# Design review: a nanobody against bacterial acylphosphatase

The starting design is a 126-residue nanobody (VHH) that sits across a strand and a neighbouring helix of a bacterial acylphosphatase.

Target sequence: MKEIKCKVSGKVQMVMFRDFVQRKARSLGLRGTVENLEDGSLEAVAQGKVEDLETLIEHLHKGPFLARVLRVDVSWREPNEEFQGFKIIY

Starting design: QVQLVESGGGLVQAGGSLRLSCAASGRTFSTFTLGWFRQAQGKEREFVATITSDGIITYYTNSVKGRFTISRDDATNTVYLQMNSLKPEDTAIYYCAAREGGRLKGAIQPSGYSYWGQGTQVTVSS

Binder Ile56, Thr58, Tyr60 and Asn62, running from CDR2 into the framework, pair backbone to backbone with target Val72, Val74 and Trp76. Binder Tyr59 spans strand and helix, while in CDR3, Leu104 rests on the helix and Ile108 meets target Trp76.

All structures and binding effects here are a model's presumably reasonable guesses, not measurements. Numbering is sequential along each chain and follows no antibody scheme. Mutated residues always belong to the binder, and each variant is built from and compared with the incumbent, the best design so far.

## 1. Positions 58, 59 and 106

This variant changes threonine 58 to asparagine, tyrosine 59 to phenylalanine and glycine 106 to serine. Thr58 hydrogen-bonds to target Asp73, Tyr59 lies against target Ile57, Val74 and Trp76, and Gly106 grazes target Glu54. The mutant is predicted to bind far less avidly than the incumbent. It has no reliable placement on the target, and no single mutation can be blamed.

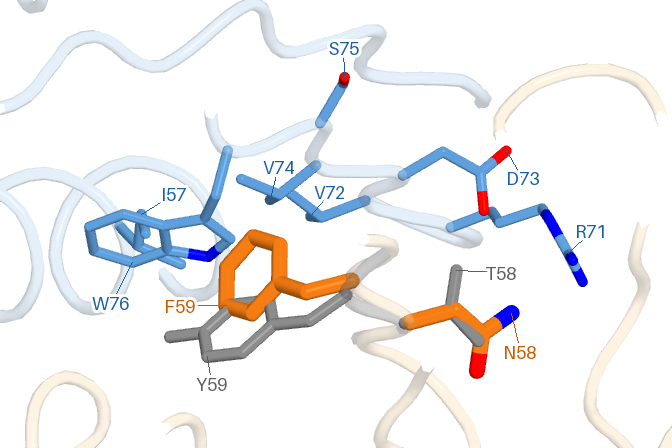
Tyrosine 59 to phenylalanine and threonine 58 to asparagine, overlaid on the earlier pose near target Ile57, Asp73 and Trp76, with old side chains gray, new ones orange and target residues blue. The close-ups each come from a single predicted structure, whose polar contacts are dashed; the discussion ignores those that don't recur across predictions.

## 2. Position 105

The only mutation is lysine 105 to histidine, at a CDR3 residue that just reaches target Glu54. When it is applied, contact with the target is expected to weaken greatly. No dependable pose emerges, and the lysine's marginal contact does not explain so large a loss.

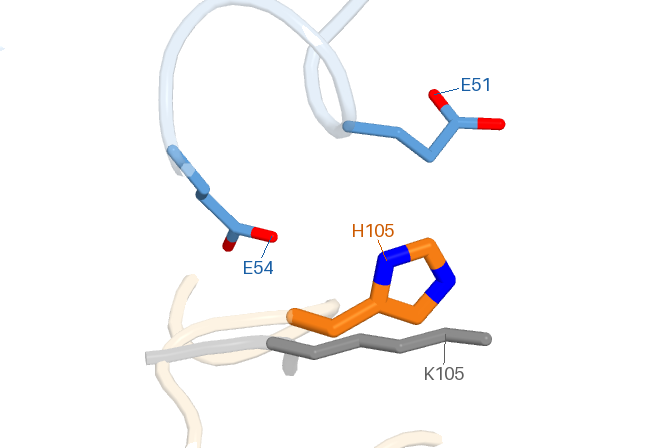
Lysine 105 to histidine beside target Glu51 and Glu54.

## 3. Position 108

Isoleucine 108 to glutamine alters a side chain that leans on target Trp76. Predicted recognition of the target is far poorer, with no trustworthy pose. A polar amide is probably a poor substitute for hydrocarbon against the indole ring.

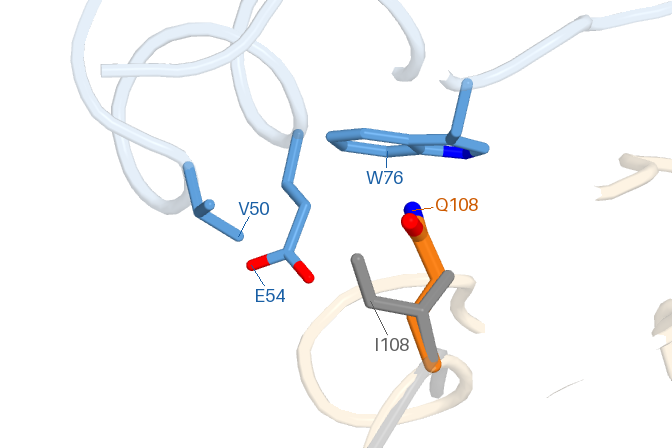
Isoleucine 108 to glutamine, overlaid on the earlier pose near target Val50, Glu54 and Trp76.

## 4. Position 57

Isoleucine 57 to valine trims a CDR2 side chain that touches target Ile57, His61 and Val72. The model predicts improved binding, and this variant becomes the incumbent. Val57 keeps target His61 and Val72 but gives up target Ile57. The smaller residue, still β-branched and suited to a strand, may fit more easily between the target's helix and strand.

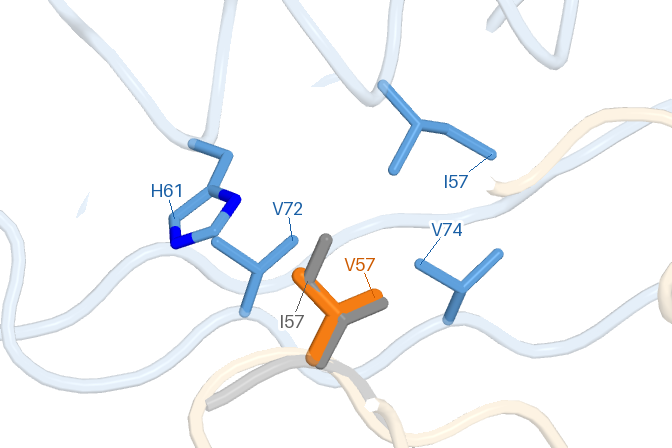
Binder isoleucine 57 to valine among target Ile57, His61, Val72 and Val74.

## 5. Positions 56, 58 and 108

The mutations are isoleucine 56 to leucine, threonine 58 to isoleucine and isoleucine 108 to tyrosine. Ile56 touches target His61 and Arg71, Thr58 bonds to target Asp73, and Ile108 now meets target Val50 as well as Trp76. The mutant is expected to bind far less avidly than the incumbent. Its pose is uncertain, so crowding by the tyrosine is only one possible cause.

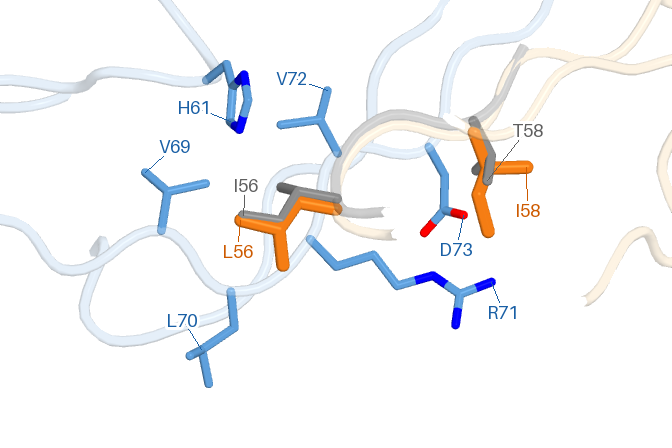
Isoleucine 56 to leucine and threonine 58 to isoleucine near target His61, Arg71 and Asp73.

## 6. Positions 54 and 58

Aspartate 54 to asparagine and threonine 58 to valine alter residues that hydrogen-bond to target His61 and Asp73, respectively. When both are applied, predicted binding persists about unchanged, and the incumbent stays. Asn54 retains the bond to target His61. Val58 keeps the backbone pairing and trades the bond to target Asp73 for contact with target Arg71, suggesting that the threonine hydroxyl is dispensable.

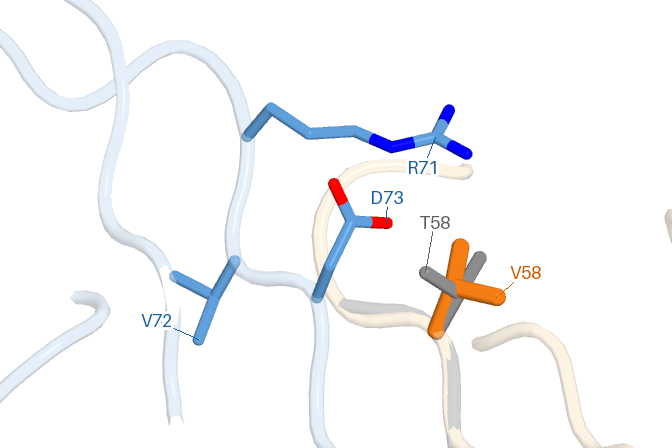
Threonine 58 to valine beside target Arg71, Val72 and Asp73.

## 7. Positions 58, 104 and 105

This variant takes threonine 58 to leucine, leucine 104 to glycine and lysine 105 to leucine. Thr58 pairs with the target strand, Leu104 covers target Ile57 and Glu58, and Lys105 brushes target Glu54 and Glu58. Modelled recognition is far poorer, and the binder finds no convincing position. Losing β-branching at 58 or hydrophobic cover at 104 could contribute.

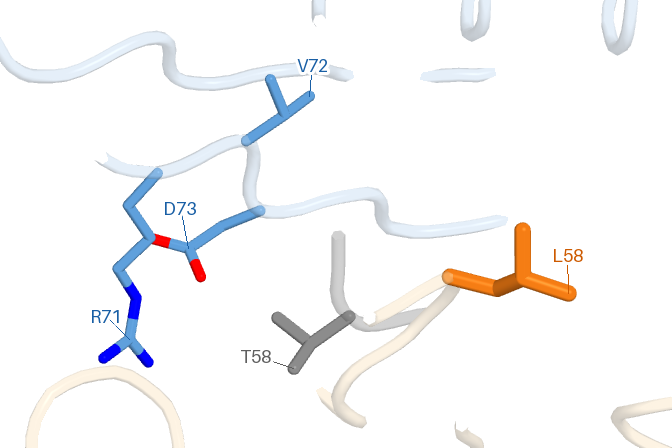
Threonine 58 to leucine beside target Arg71, Val72 and Asp73.

## 8. Positions 56 and 106

Isoleucine 56 to threonine accompanies glycine 106 to aspartate. Ile56 lies against target His61 and Arg71, and the Gly106 backbone now hydrogen-bonds to target Glu54. The model predicts severely impaired binding, without a settled pose. Threonine offers less nonpolar surface, and the aspartate may be repelled by the acidic helix.

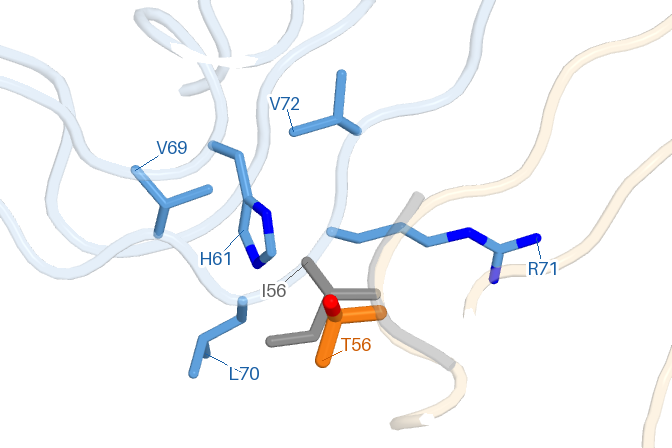
Isoleucine 56 to threonine, overlaid on the earlier pose near target His61, Arg71 and Val72.

## 9. Positions 57 and 58

The mutations are valine 57 to glutamate and threonine 58 to tryptophan. Val57 touches target His61 and Val72, while Thr58 bonds to target Val72, Asp73 and Val74. The mutant is predicted to bind far less avidly than the incumbent and cannot be placed reliably. A partly buried charge or a bulky ring could disrupt the strand pairing.

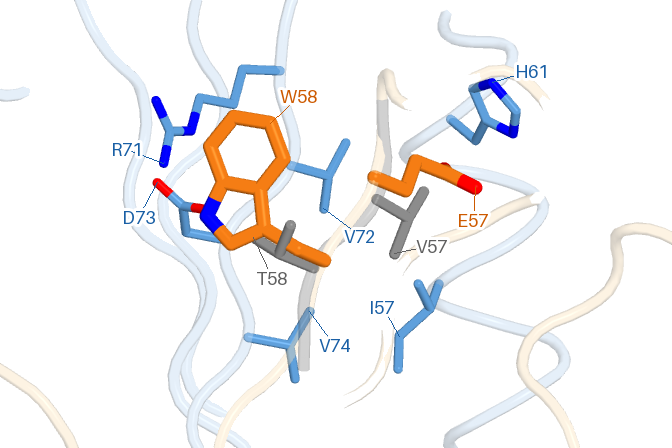
Valine 57 to glutamate and threonine 58 to tryptophan, overlaid on the earlier pose near target His61, Val72 and Asp73.

## 10. Positions 103, 104 and 105

This variant changes arginine 103 to leucine, leucine 104 to proline and lysine 105 to glycine. Arg103 has no lasting contact, Leu104 rests on target Ile57 and Glu58, and Lys105 skims target Glu54 and Glu58. With these applied, binding is expected to stay about the same, so the incumbent remains. Leu103 and Pro104 touch the helix lightly, and the Gly105 backbone bonds to target Glu54, perhaps offsetting the lost packing.

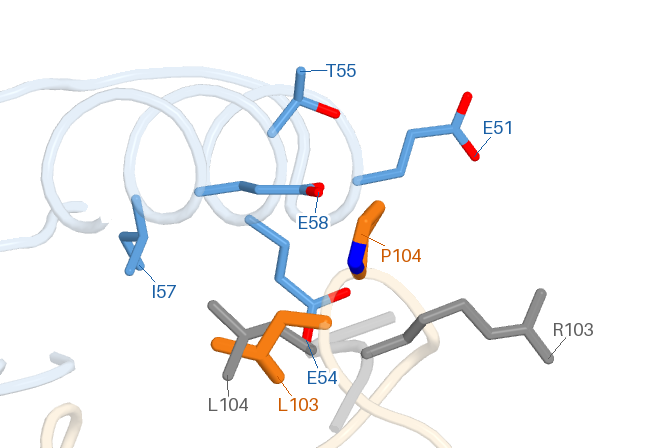
Leucine 104 to proline and arginine 103 to leucine near target Glu54, Ile57 and Glu58.

## 11. Positions 54, 57 and 59

Aspartate 54 to proline joins valine 57 to isoleucine and tyrosine 59 to leucine. Asp54 bonds to target His61, Val57 touches target His61 and Val72, and Tyr59 spans target Ile57, Val74 and Trp76. In this variant, predicted recognition is poorer.

The pose shifts: Pro54 makes no stable contact, binder Ile57 meets target Glu58 and His61, and Leu59 misses target Trp76. Binder Phe47 and Ile56 also lose packing, which new contacts from binder Asn62 apparently cannot repay.

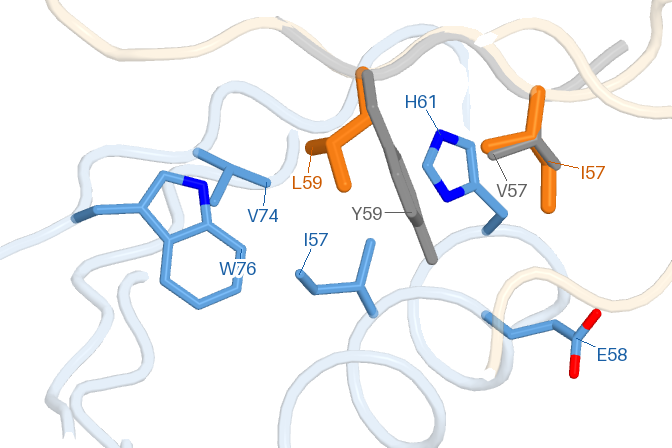
Tyrosine 59 to leucine and valine 57 to isoleucine near target Ile57, His61 and Trp76, with the old binder overlaid on the new pose.

## 12. Positions 32 and 58

The mutations are phenylalanine 32 to leucine, at a CDR1 residue without regular target contact, and threonine 58 to isoleucine, at the partner of target Asp73. The model predicts improved binding, and both are carried forward. Ile58 keeps the backbone pairing without the side-chain bond, Leu32 still makes no regular contact, and binder Ile56 gains target Leu70. Either mutation might help seat CDR2, but their effects cannot be separated.

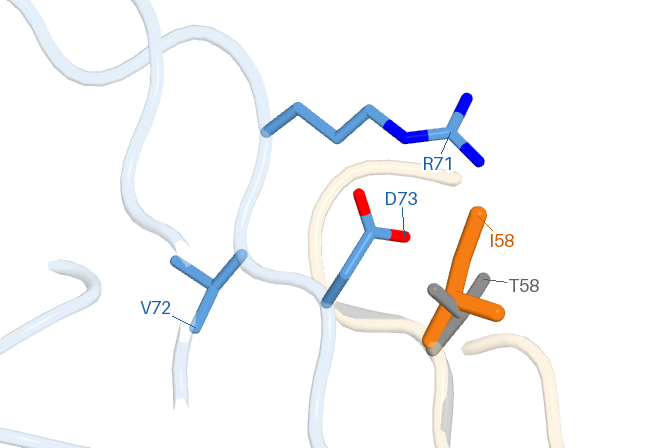
Threonine 58 to isoleucine beside target Arg71, Val72 and Asp73.

## 13. Positions 56, 57 and 105

This variant takes isoleucine 56 to tryptophan, valine 57 to threonine and lysine 105 to arginine. Ile56 and Val57 together cover target His61 and Leu70 through Val72, while Lys105 grazes target Glu54 and Glu58. The mutant is expected to bind far less avidly than the incumbent. No credible pose results, possibly because this snug stretch of CDR2 resists added bulk or polarity.

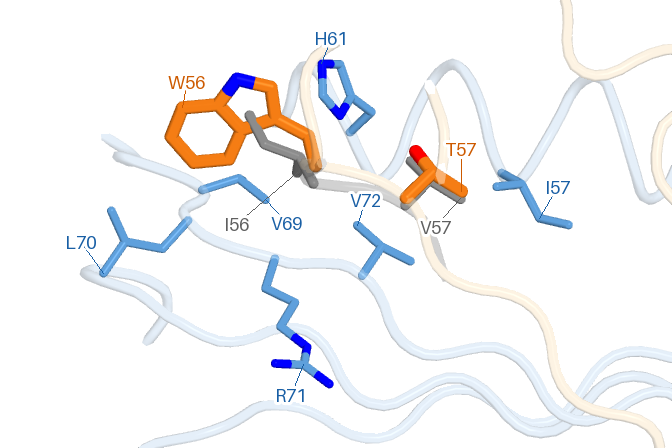
Isoleucine 56 to tryptophan and valine 57 to threonine near target His61, Leu70, Arg71 and Val72.

## 14. Position 102

Glycine 102 to proline affects a CDR3 residue with no persistent target contact. When it is applied, computed binding is essentially unchanged, and the mutation is not kept. Pro102 also stays off the target, and the loop seems to tolerate its rigidity.

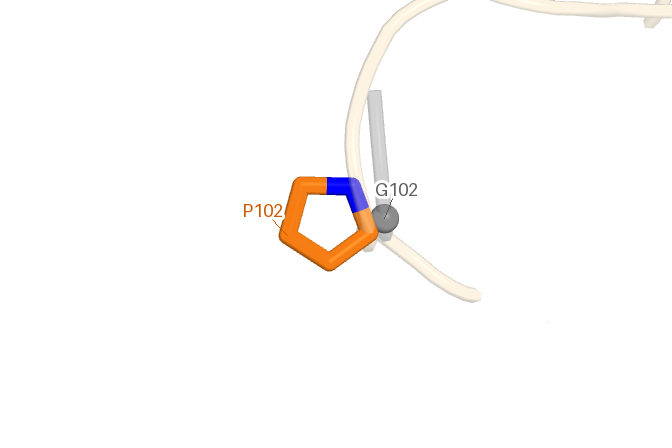
Glycine 102 to proline, with no target residue near enough to draw.

## 15. Positions 59, 104 and 106

The mutations are tyrosine 59 to leucine, leucine 104 to glycine and glycine 106 to proline. Tyr59 contacts target Ile57, Val74 and Trp76, Leu104 covers target Ile57 and Glu58, and Gly106 bonds to target Glu54. Predicted recognition is far poorer.

In a shifted pose, Leu59 retains only target Val74, Gly104 merely skims the helix, and Pro106 meets target Ile57 instead of Glu54. Binder Phe47 and Ile56 lose target Trp76 and Leu70, respectively. Smaller side chains and proline's missing backbone NH are plausible causes.

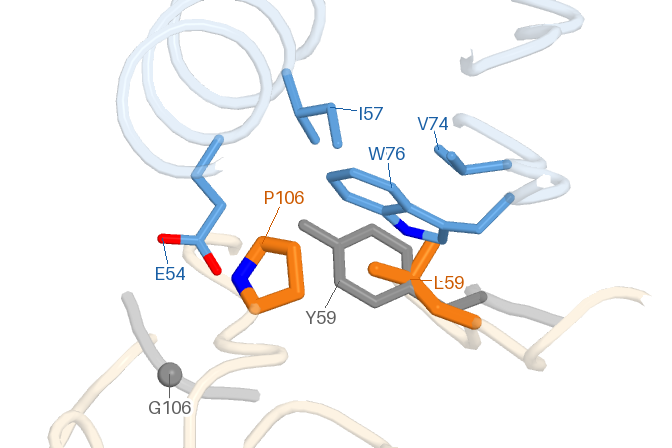
Tyrosine 59 to leucine and glycine 106 to proline near target Glu54, Ile57, Val74 and Trp76.

## 16. Positions 58, 105 and 107

Isoleucine 58 to threonine comes with lysine 105 to histidine and alanine 107 to leucine. Ile58 pairs with the target strand, Lys105 brushes target Glu54 and Glu58, and Ala107 just reaches target Glu54. The model predicts improved binding, making this the incumbent.

His105 nestles against target Glu51, Glu54 and Thr55 and hydrogen-bonds to target Glu54, Thr55 and Glu58. Thr58 regains target Asp73, while Leu107 remains peripheral. Binder Ile108 picks up target Val50, although binder Phe47 and Ile56 release target Trp76 and Leu70. The histidine's polar network is an appealing explanation, but the same mutation alone fares badly in variant 2, so any benefit probably depends on the other mutations now present.

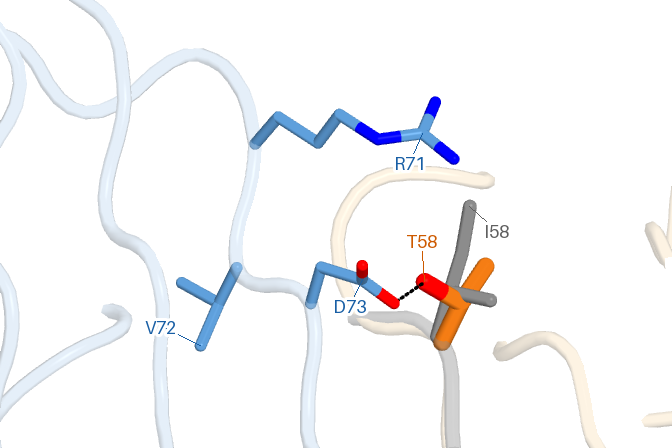
Isoleucine 58 to threonine beside target Arg71, Val72 and Asp73.

## 17. Positions 54, 59 and 105

This variant changes aspartate 54 to leucine, tyrosine 59 to leucine and histidine 105 to lysine. Asp54 bonds to target His61, Tyr59 bridges helix and strand, and His105 bonds to target Glu54, Thr55 and Glu58. The mutant is predicted to bind far less avidly than the incumbent. Its placement is unresolved, perhaps because several anchors are disturbed together.

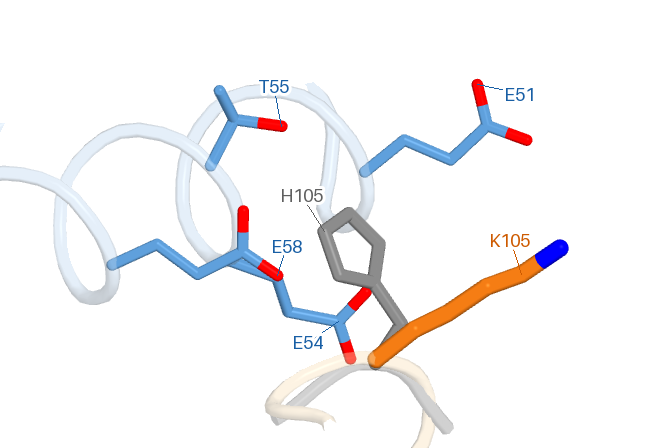
Histidine 105 to lysine, overlaid on the earlier pose near target Glu51, Glu54, Thr55 and Glu58.

## 18. Positions 59, 105 and 108

The mutations are tyrosine 59 to alanine, histidine 105 to lysine and isoleucine 108 to arginine. Tyr59 and Ile108 both touch target Trp76, and His105 engages the acidic helix. When they are applied, contact is expected to weaken sharply, leaving no dependable pose. Positive charge near the target's glutamates apparently cannot replace the lost packing and hydrogen bonds.

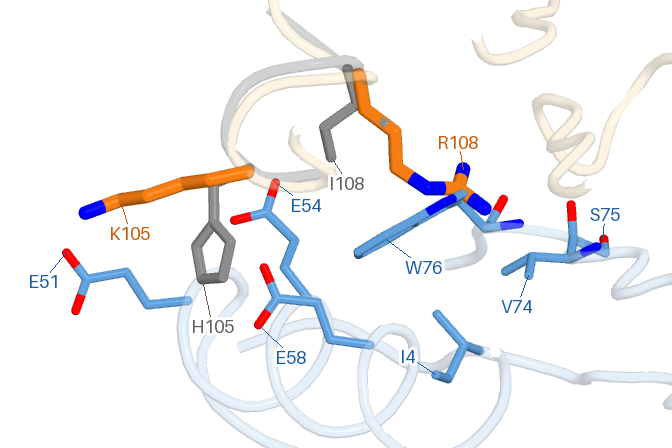
Histidine 105 to lysine and isoleucine 108 to arginine, overlaid on the earlier pose near target Glu51, Glu54, Glu58 and Trp76.

## 19. Positions 34 and 109

Leucine 34 to methionine accompanies glutamine 109 to serine. Leu34 has no consistent target contact, and Gln109 grazes target Val50. Predicted recognition is intact but no better, so the incumbent stands. Neither new residue holds a contact, which suggests that these positions contribute little directly.

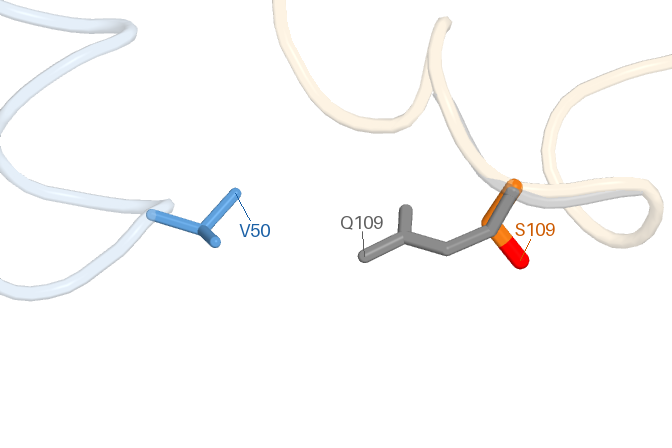
Glutamine 109 to serine near target Val50.

## The resulting design

The best design is variant 16, which is predicted to bind far better than the start. It carries phenylalanine 32 to leucine, isoleucine 57 to valine, lysine 105 to histidine and alanine 107 to leucine.

Final sequence: QVQLVESGGGLVQAGGSLRLSCAASGRTFSTLTLGWFRQAQGKEREFVATITSDGIVTYYTNSVKGRFTISRDDATNTVYLQMNSLKPEDTAIYYCAAREGGRLHGLIQPSGYSYWGQGTQVTVSS

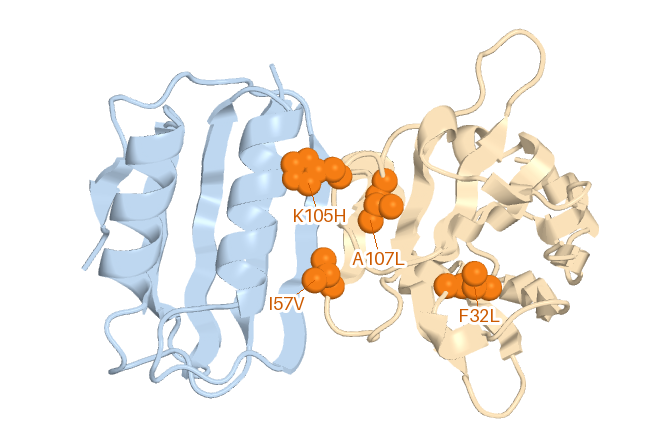
The whole final complex, with the target pale blue, the binder pale orange and side chains that differ from the start as orange spheres.

## What this target wants

The predictions favor a binder that pairs its backbone with target Val72, Val74 and Trp76 through positions 56, 58, 60 and 62. In the final design, a salt bridge from binder Lys65 to target Asp73 flanks this pairing. Compact β-branched side chains suit CDR2: isoleucine at 56, valine at 57, and threonine at 58, where valine and isoleucine can also serve. Aspartate or asparagine at 54 supplies a hydrogen bond to target His61.

They also favor hydrophobic cover for target Val50, Ile57, Val74 and Trp76, provided by binder Tyr59, Leu104 and Ile108. Every variant that replaces Tyr59 fares worse, though none changes it alone. Against the acidic helix, the preferred arrangement is a backbone bond from binder Gly106 and side-chain bonds from binder His105, with the caveat that histidine succeeds only in a design also carrying Leu32, Val57 and Leu107.

The clearest thing to avoid is a polar residue at binder position 108. On the weaker evidence of combined mutations, the predictions also disfavor large aromatics at 56 or 58, polar or charged residues at 57, glycine at 104 and replacement of Gly106.